Scientist: The target is an HMA domain-containing protein from Prunus.

Target sequence: MKQKITIEAQIQCDKCRSQAMKIAVAEDGVISVAFQGPNRDKMVITGDGVDAADMAKSLRKKLGYADLVSVEEITEKKA

Starting antibody Fv: VH: QVQLQESGPELVKPGASVKISCKASGYAFTEYDISWVKQSNGKSLEWIGIIYPEDGDINYNQKFKGKATLTVDQASSTAYMQLNSLTSEDSAVYYCVRGLVGYTPLYYWGQGTTLTVSS VL: DIVLTQSPSSIYASLGERVTLTCKASQDAGILINWFQQKPGKSPKTLIYRLNRLLDGVPSRFSGGGSGQDYSLTISSLEFEDIGIYYCLQSMRLPFTFGGGTRLEIK

Colleague: The structures, and every verdict on whether a change helps, harms or maintains binding, are computed rather than measured.

Scientist: The first trial is H:Y103R, in CDR-H3. Numbering is sequential along each chain, with H: and L: marking the binder's heavy and light chains. What happens?

Colleague: Predicted affinity decreases. An aromatic ring gives way to a flexible, positive side chain, but neither version has a reliable placement on the target, so contacts cannot explain the result. The starting design remains the template, the best so far and the basis for the next change.

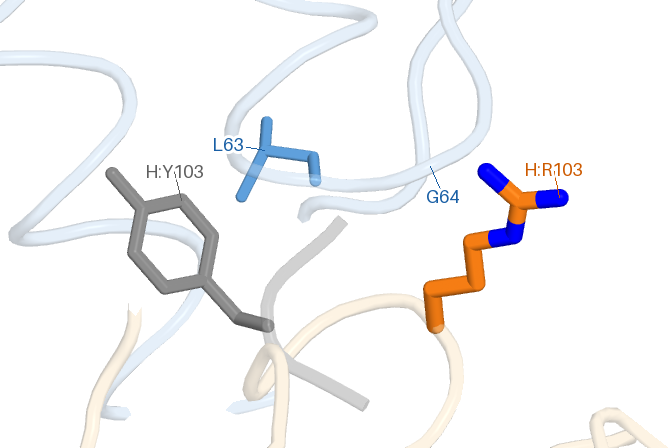
H:Y103R near target L63 and G64, with the old side chain overlaid in gray, the new one in orange and target residues in blue. Each close-up shows one of several predicted models, with close polar atoms joined by dashes; the discussion ignores those that don't recur across predictions.

Scientist: What about H:D55N, in CDR-H2?

Colleague: It lowers predicted affinity. Asparagine keeps roughly the shape of aspartate but lacks its negative charge. The charge may therefore matter, though the binding geometry is too uncertain to identify a partner.

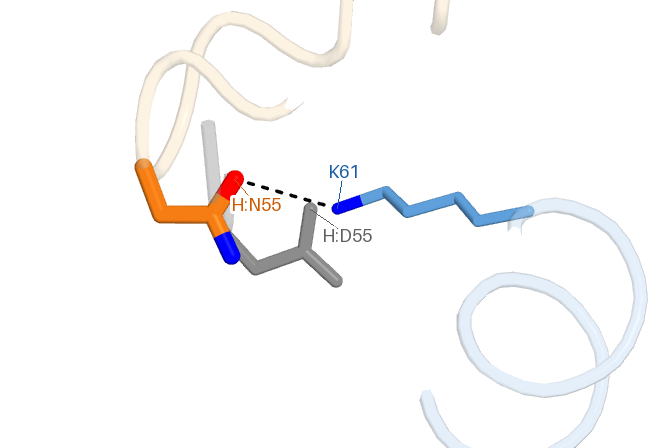
H:D55N, shown with target K61.

Scientist: And H:V101L, in CDR-H3?

Colleague: Predicted affinity falls. Leucine is also hydrophobic, but is a carbon larger and branches farther from the backbone. Without a dependable model of the complex, I cannot say whether size or shape is responsible.

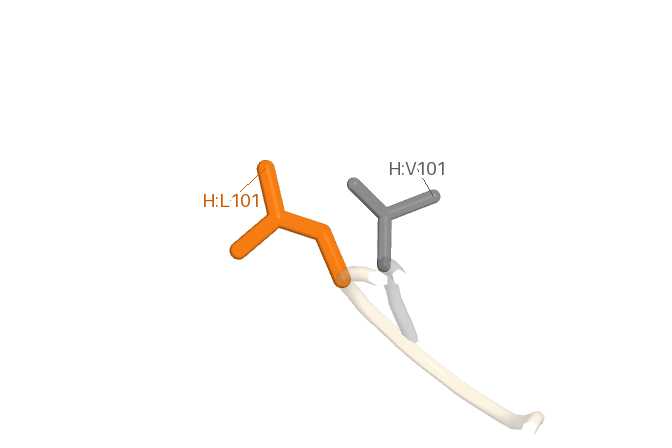
H:V101L, with no target residue near enough to draw.

Scientist: How does H:E54K/H:Y103G fare?

Colleague: The pair decreases predicted affinity. It reverses a charge in CDR-H2 and removes a ring from CDR-H3. The binder's placement stays unresolved, and the two effects cannot be separated.

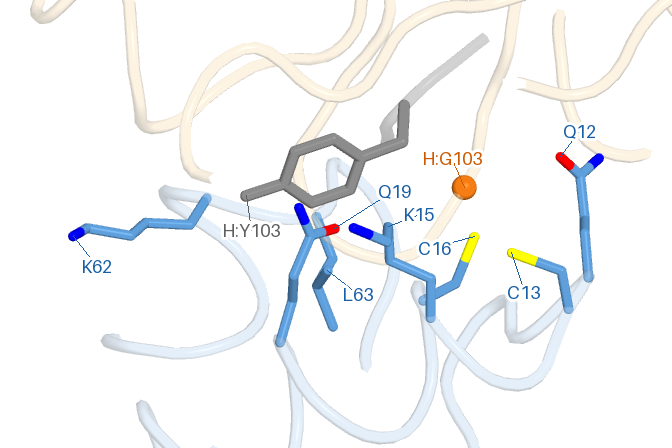
H:Y103G, with target residues including C13, K15, C16 and K62.

Scientist: Suppose both changes are in CDR-H3, as in H:Y103G/H:Y107L?

Colleague: That also gives a decrease in predicted affinity. The loop loses aromatic surface, and glycine may make it more flexible, but there are no trustworthy contacts against which to check either idea.

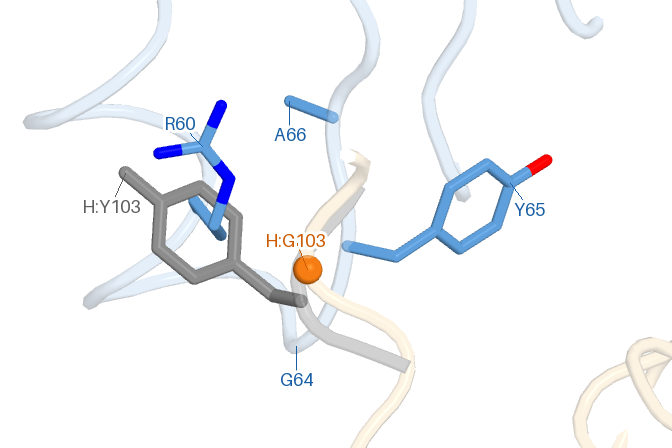
H:Y103G, shown with target R60, G64, Y65 and A66.

Scientist: What does H:Y103W/L:L32F do?

Colleague: Predicted affinity goes down. CDR-H3 gets a larger ring and CDR-L1 gains one, yet the binder still has no well-defined position on the target. The result belongs to the pair and tells us little about either change alone.

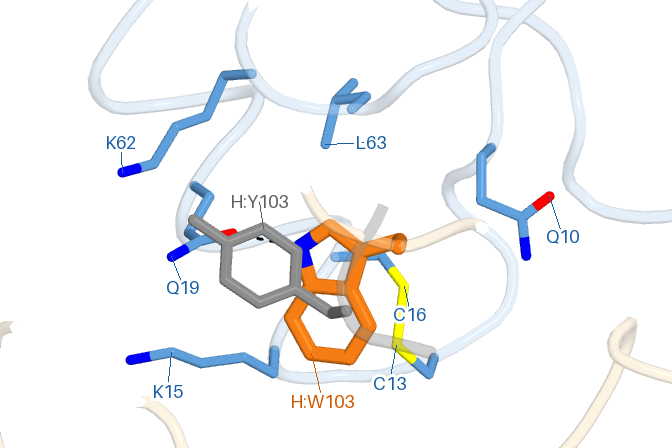
H:Y103W, with target residues including Q10, C13, C16 and L63.

Scientist: And H:G102Y, in CDR-H3?

Colleague: It reduces predicted affinity. Tyrosine adds bulk and restricts backbone shapes that glycine allows. Either could matter, but the modelled complex is too uncertain to tell.

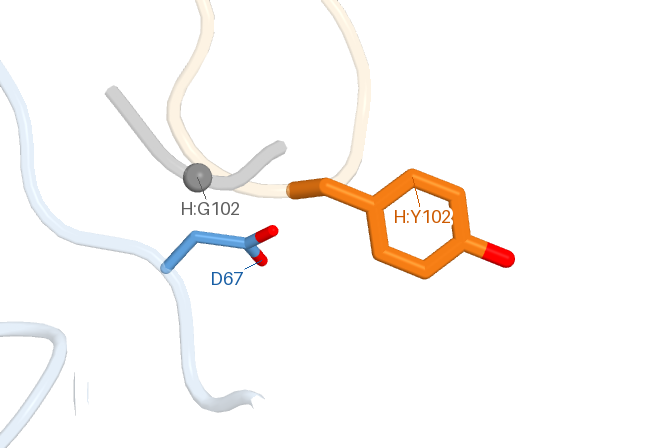
H:G102Y, shown with target D67.

Scientist: What comes of H:D55Y/H:D57Y?

Colleague: Predicted affinity decreases. CDR-H2 trades two small acids for neutral rings, again without a credible docking arrangement. Together with H:D55N, this suggests that negative charge is useful in this loop.

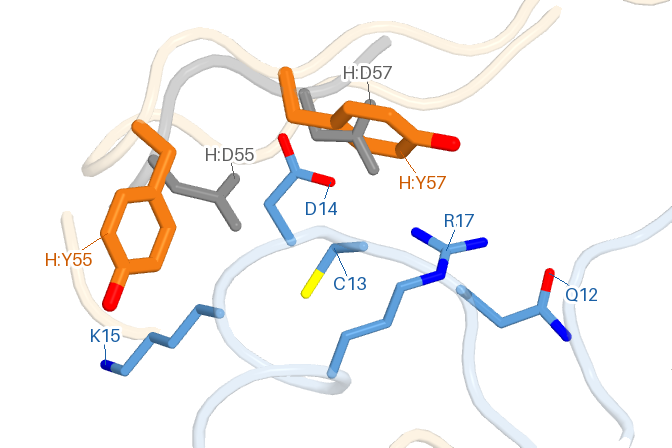
H:D55Y/H:D57Y, shown with target Q12, C13, D14, K15 and R17.

Scientist: How about H:D57S/L:R50S?

Colleague: The predicted affinity is lower, so the starting design is still the template. Small, polar serines replace an acid in CDR-H2 and a base in CDR-L2. No reliable contacts are available to explain the loss.

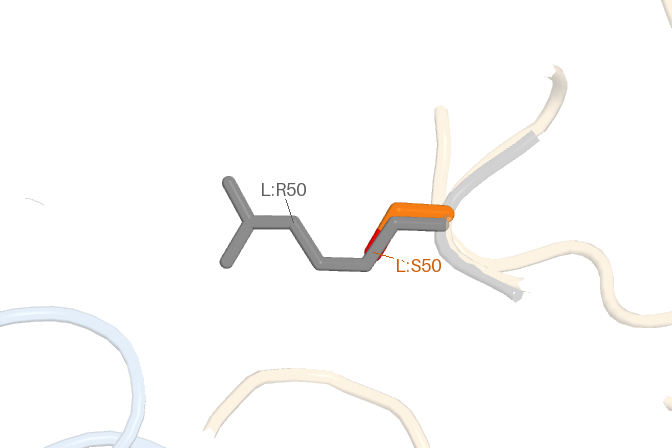
L:R50S, with no target residue close enough to show.

Scientist: What happens with H:Y52D/L:F96Y?

Colleague: Predicted affinity increases greatly, and this becomes the template. The binder, previously hard to place, now has an interface clear enough to describe. In CDR-H2, H:D52 forms a salt bridge with target K22, a lysine that H:D55 and H:D57 also engage. In CDR-L3, L:Y96, with its added hydroxyl, only grazes target K15. Gathering acids around a positive side chain is a plausible reason for the gain, but the changes arrive together, so neither can take the credit alone.

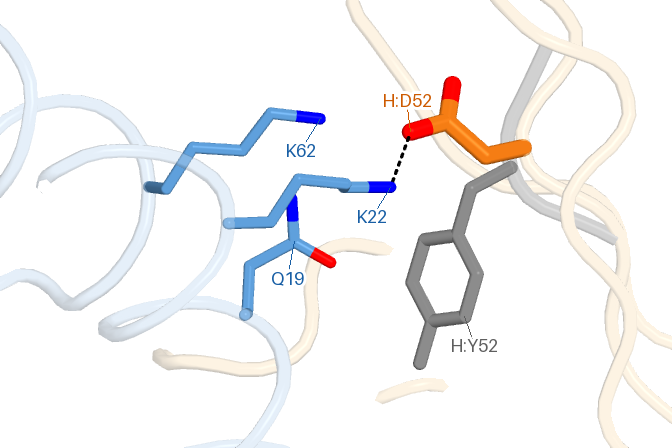
H:Y52D, shown with target Q19, K22 and K62.

Scientist: On that template, what does H:D55E do?

Colleague: It decreases predicted affinity. Glutamate keeps the salt bridge that aspartate makes with target K22, but H:D57 loses its bridge to target K15. A close approach of like charges, between L:R93 and target R17, also disappears, which ought to help. My inference is that the longer side chain shifts the fit at a net cost.

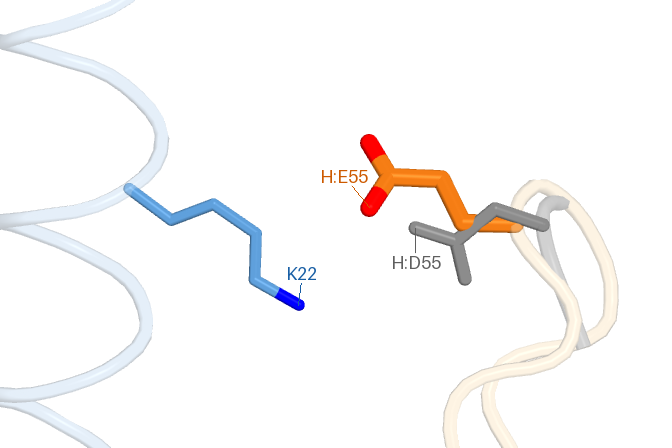
H:D55E, shown with target K22.

Scientist: And H:D52S/H:G102R?

Colleague: Predicted affinity drops sharply, and the binder can no longer be placed with confidence. Serine cannot replace the salt bridge from H:D52 to target K22. Meanwhile, a large positive side chain appears where H:G102 lightly brushes target K62 and L63. Lost attraction, crowding or repulsion from that lysine could each contribute.

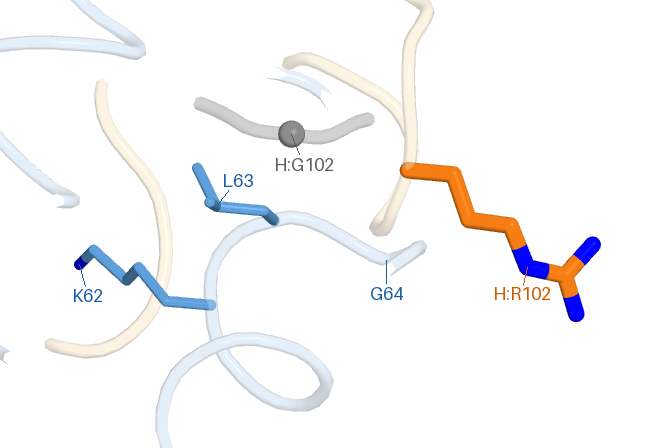
H:G102R, shown with target K62, L63 and G64.

Scientist: What about H:D52Y/H:Y103L, which restores the original tyrosine in CDR-H2?

Colleague: There is a large decrease in predicted affinity, and the docking becomes uncertain. The changes remove both an acid paired with target K22 and the H:Y103 ring, at a position resting against target G64. L:Y96 is still present, so it is not enough to hold the arrangement in this variant. That fits a role for H:D52 without isolating it.

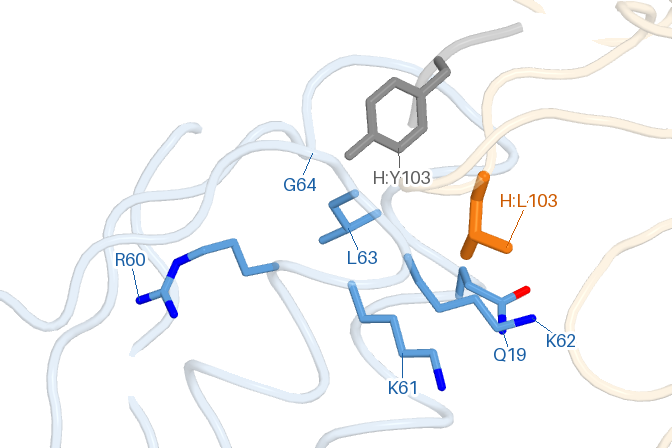
H:Y103L overlaid on the template's pose, with target residues including K62, L63 and G64.

Scientist: How does H:V101A fare?

Colleague: Predicted affinity is about unchanged, and the template keeps valine. Valine lies against target K15, C16 and Q19, whereas alanine retains only the K15 contact. That target lysine also loses its salt bridge with H:D57 and its packing with H:N59. The contacts do not explain why these losses cost so little.

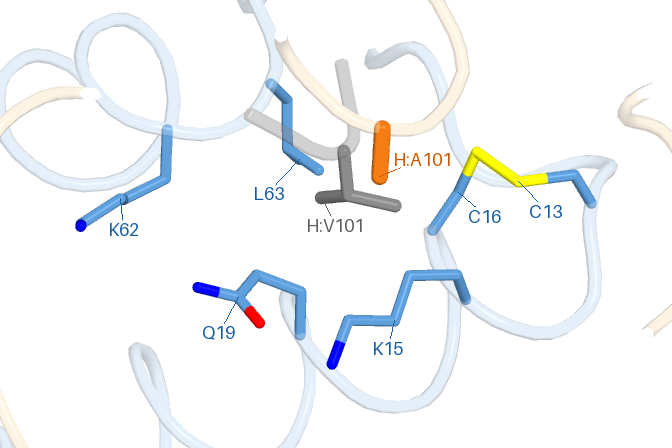
H:V101A, with target residues including K15, C16 and Q19.

Scientist: What is the effect of H:D57E/L:S91A?

Colleague: Predicted affinity declines. H:D57 bridges to target K15 and K22, while glutamate reaches only K22. In CDR-L3, serine and alanine alike make only glancing contact with target C13. A new salt bridge between H:D33 and target K62 does not rescue the pair. The longer acid may fit less well, but the serine hydroxyl is gone too, and the previous trial loses the same bridge to target K15 with no clear penalty.

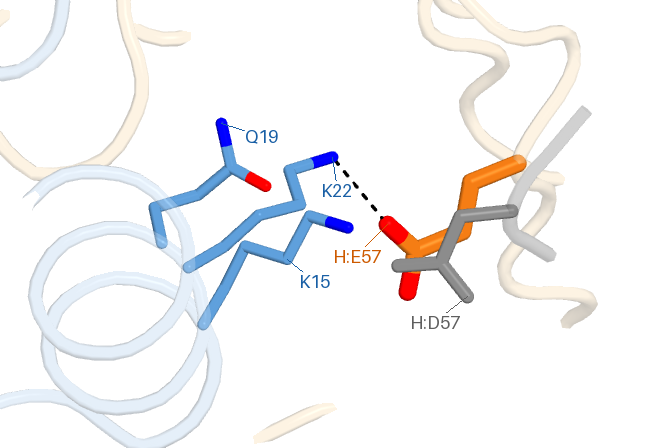
H:D57E, shown with target K15, Q19 and K22.

Scientist: And L:L32F on its own?

Colleague: Predicted affinity increases, and the change joins the template. Leucine in CDR-L1 packs against target C13, while phenylalanine spreads across target Q10, Q12, C13 and C16. The broad, flat ring probably covers this uncharged patch better. The gain comes even though target K15 loses its salt bridge with H:D57 and its packing with H:N59. The earlier decrease with H:Y103W/L:L32F may thus reflect the tryptophan or the different template.

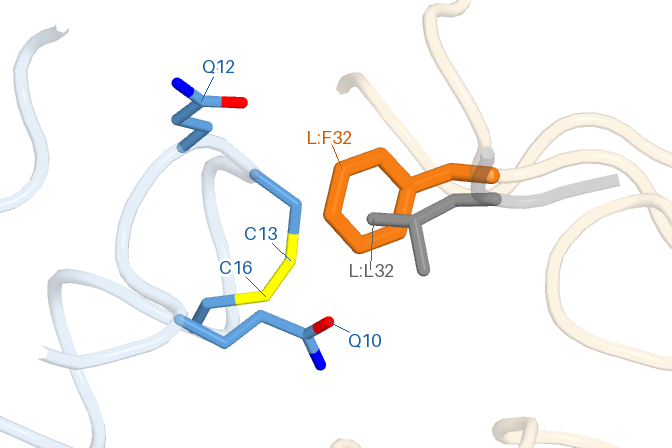
L:L32F, shown with target Q10, Q12, C13 and C16.

Scientist: What does H:E31Q/H:V101Y do?

Colleague: It decreases predicted affinity steeply, leaving no dependable binding geometry. In the template, H:E31 of CDR-H1 packs against target K61, forms a salt bridge with it and makes a backbone hydrogen bond to target K62. Glutamine removes the charge that bridge needs. Tyrosine may also be too large for the space H:V101 occupies against target K15, C16 and Q19. Either change, or both, could be responsible.

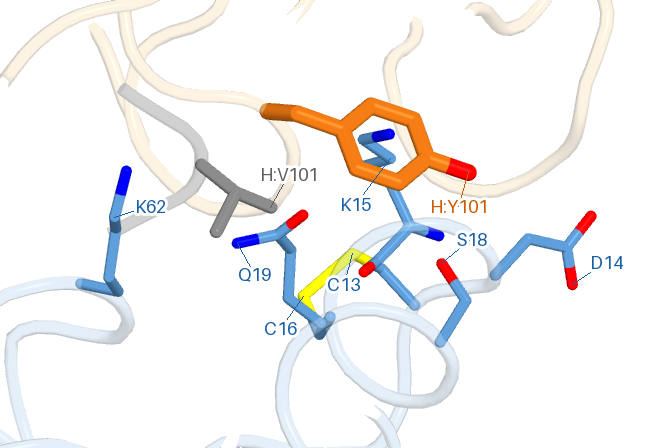
H:V101Y overlaid on the template's pose, with target residues including K15, C16 and Q19.

Scientist: Which design is best overall?

Colleague: The one carrying H:Y52D/L:L32F/L:F96Y. Its predicted affinity is far above that of the starting design, and its interface is modelled with moderate confidence.

Final sequence: VH: QVQLQESGPELVKPGASVKISCKASGYAFTEYDISWVKQSNGKSLEWIGIIDPEDGDINYNQKFKGKATLTVDQASSTAYMQLNSLTSEDSAVYYCVRGLVGYTPLYYWGQGTTLTVSS VL: DIVLTQSPSSIYASLGERVTLTCKASQDAGIFINWFQQKPGKSPKTLIYRLNRLLDGVPSRFSGGGSGQDYSLTISSLEFEDIGIYYCLQSMRLPYTFGGGTRLEIK

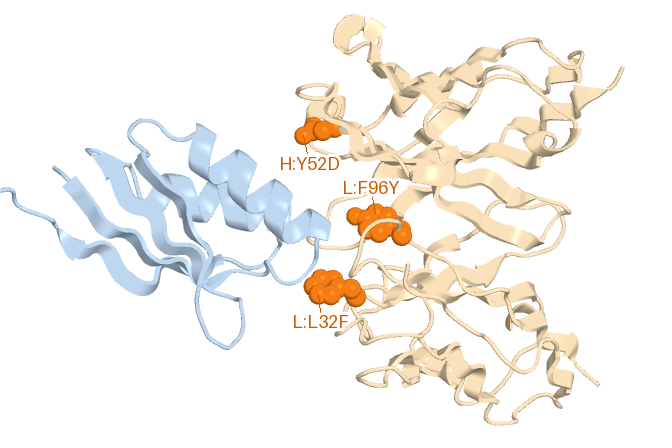
The whole final complex, with the target in pale blue, the binder in pale orange and side chains that differ from the start as orange spheres.

Scientist: So what does this target want from a binder?

Colleague: The predictions favor acids facing its lysines. The short aspartates H:D52, H:D55 and H:D57 gather around target K22, and H:E31 pairs with target K61. Polar H:N59 adds a hydrogen bond to target K15.

In CDR-H3, they favor modest hydrophobic side chains followed by glycine. H:L100 rests against target K62, and H:G102 makes a backbone-to-backbone hydrogen bond with the same residue. At H:101, valine and alanine do about equally well, while leucine does worse in the starting design.

On the light chain, they favor an aromatic ring at L:32 over the patch around target C13. L:M92 and L:L94 hold target D14 through backbone hydrogen bonds, and L:R93 forms a salt bridge with it, though close to the positive target residues R17 and R40.

The predictions argue against neutralizing or lengthening the CDR-H2 aspartates, adding bulk at H:101 or H:102, and replacing H:Y103. Several of those warnings rest on paired changes or uncertain structures, so they are less secure than the preferences isolated at a defined interface: aspartate over glutamate at H:55, and phenylalanine over leucine at L:32.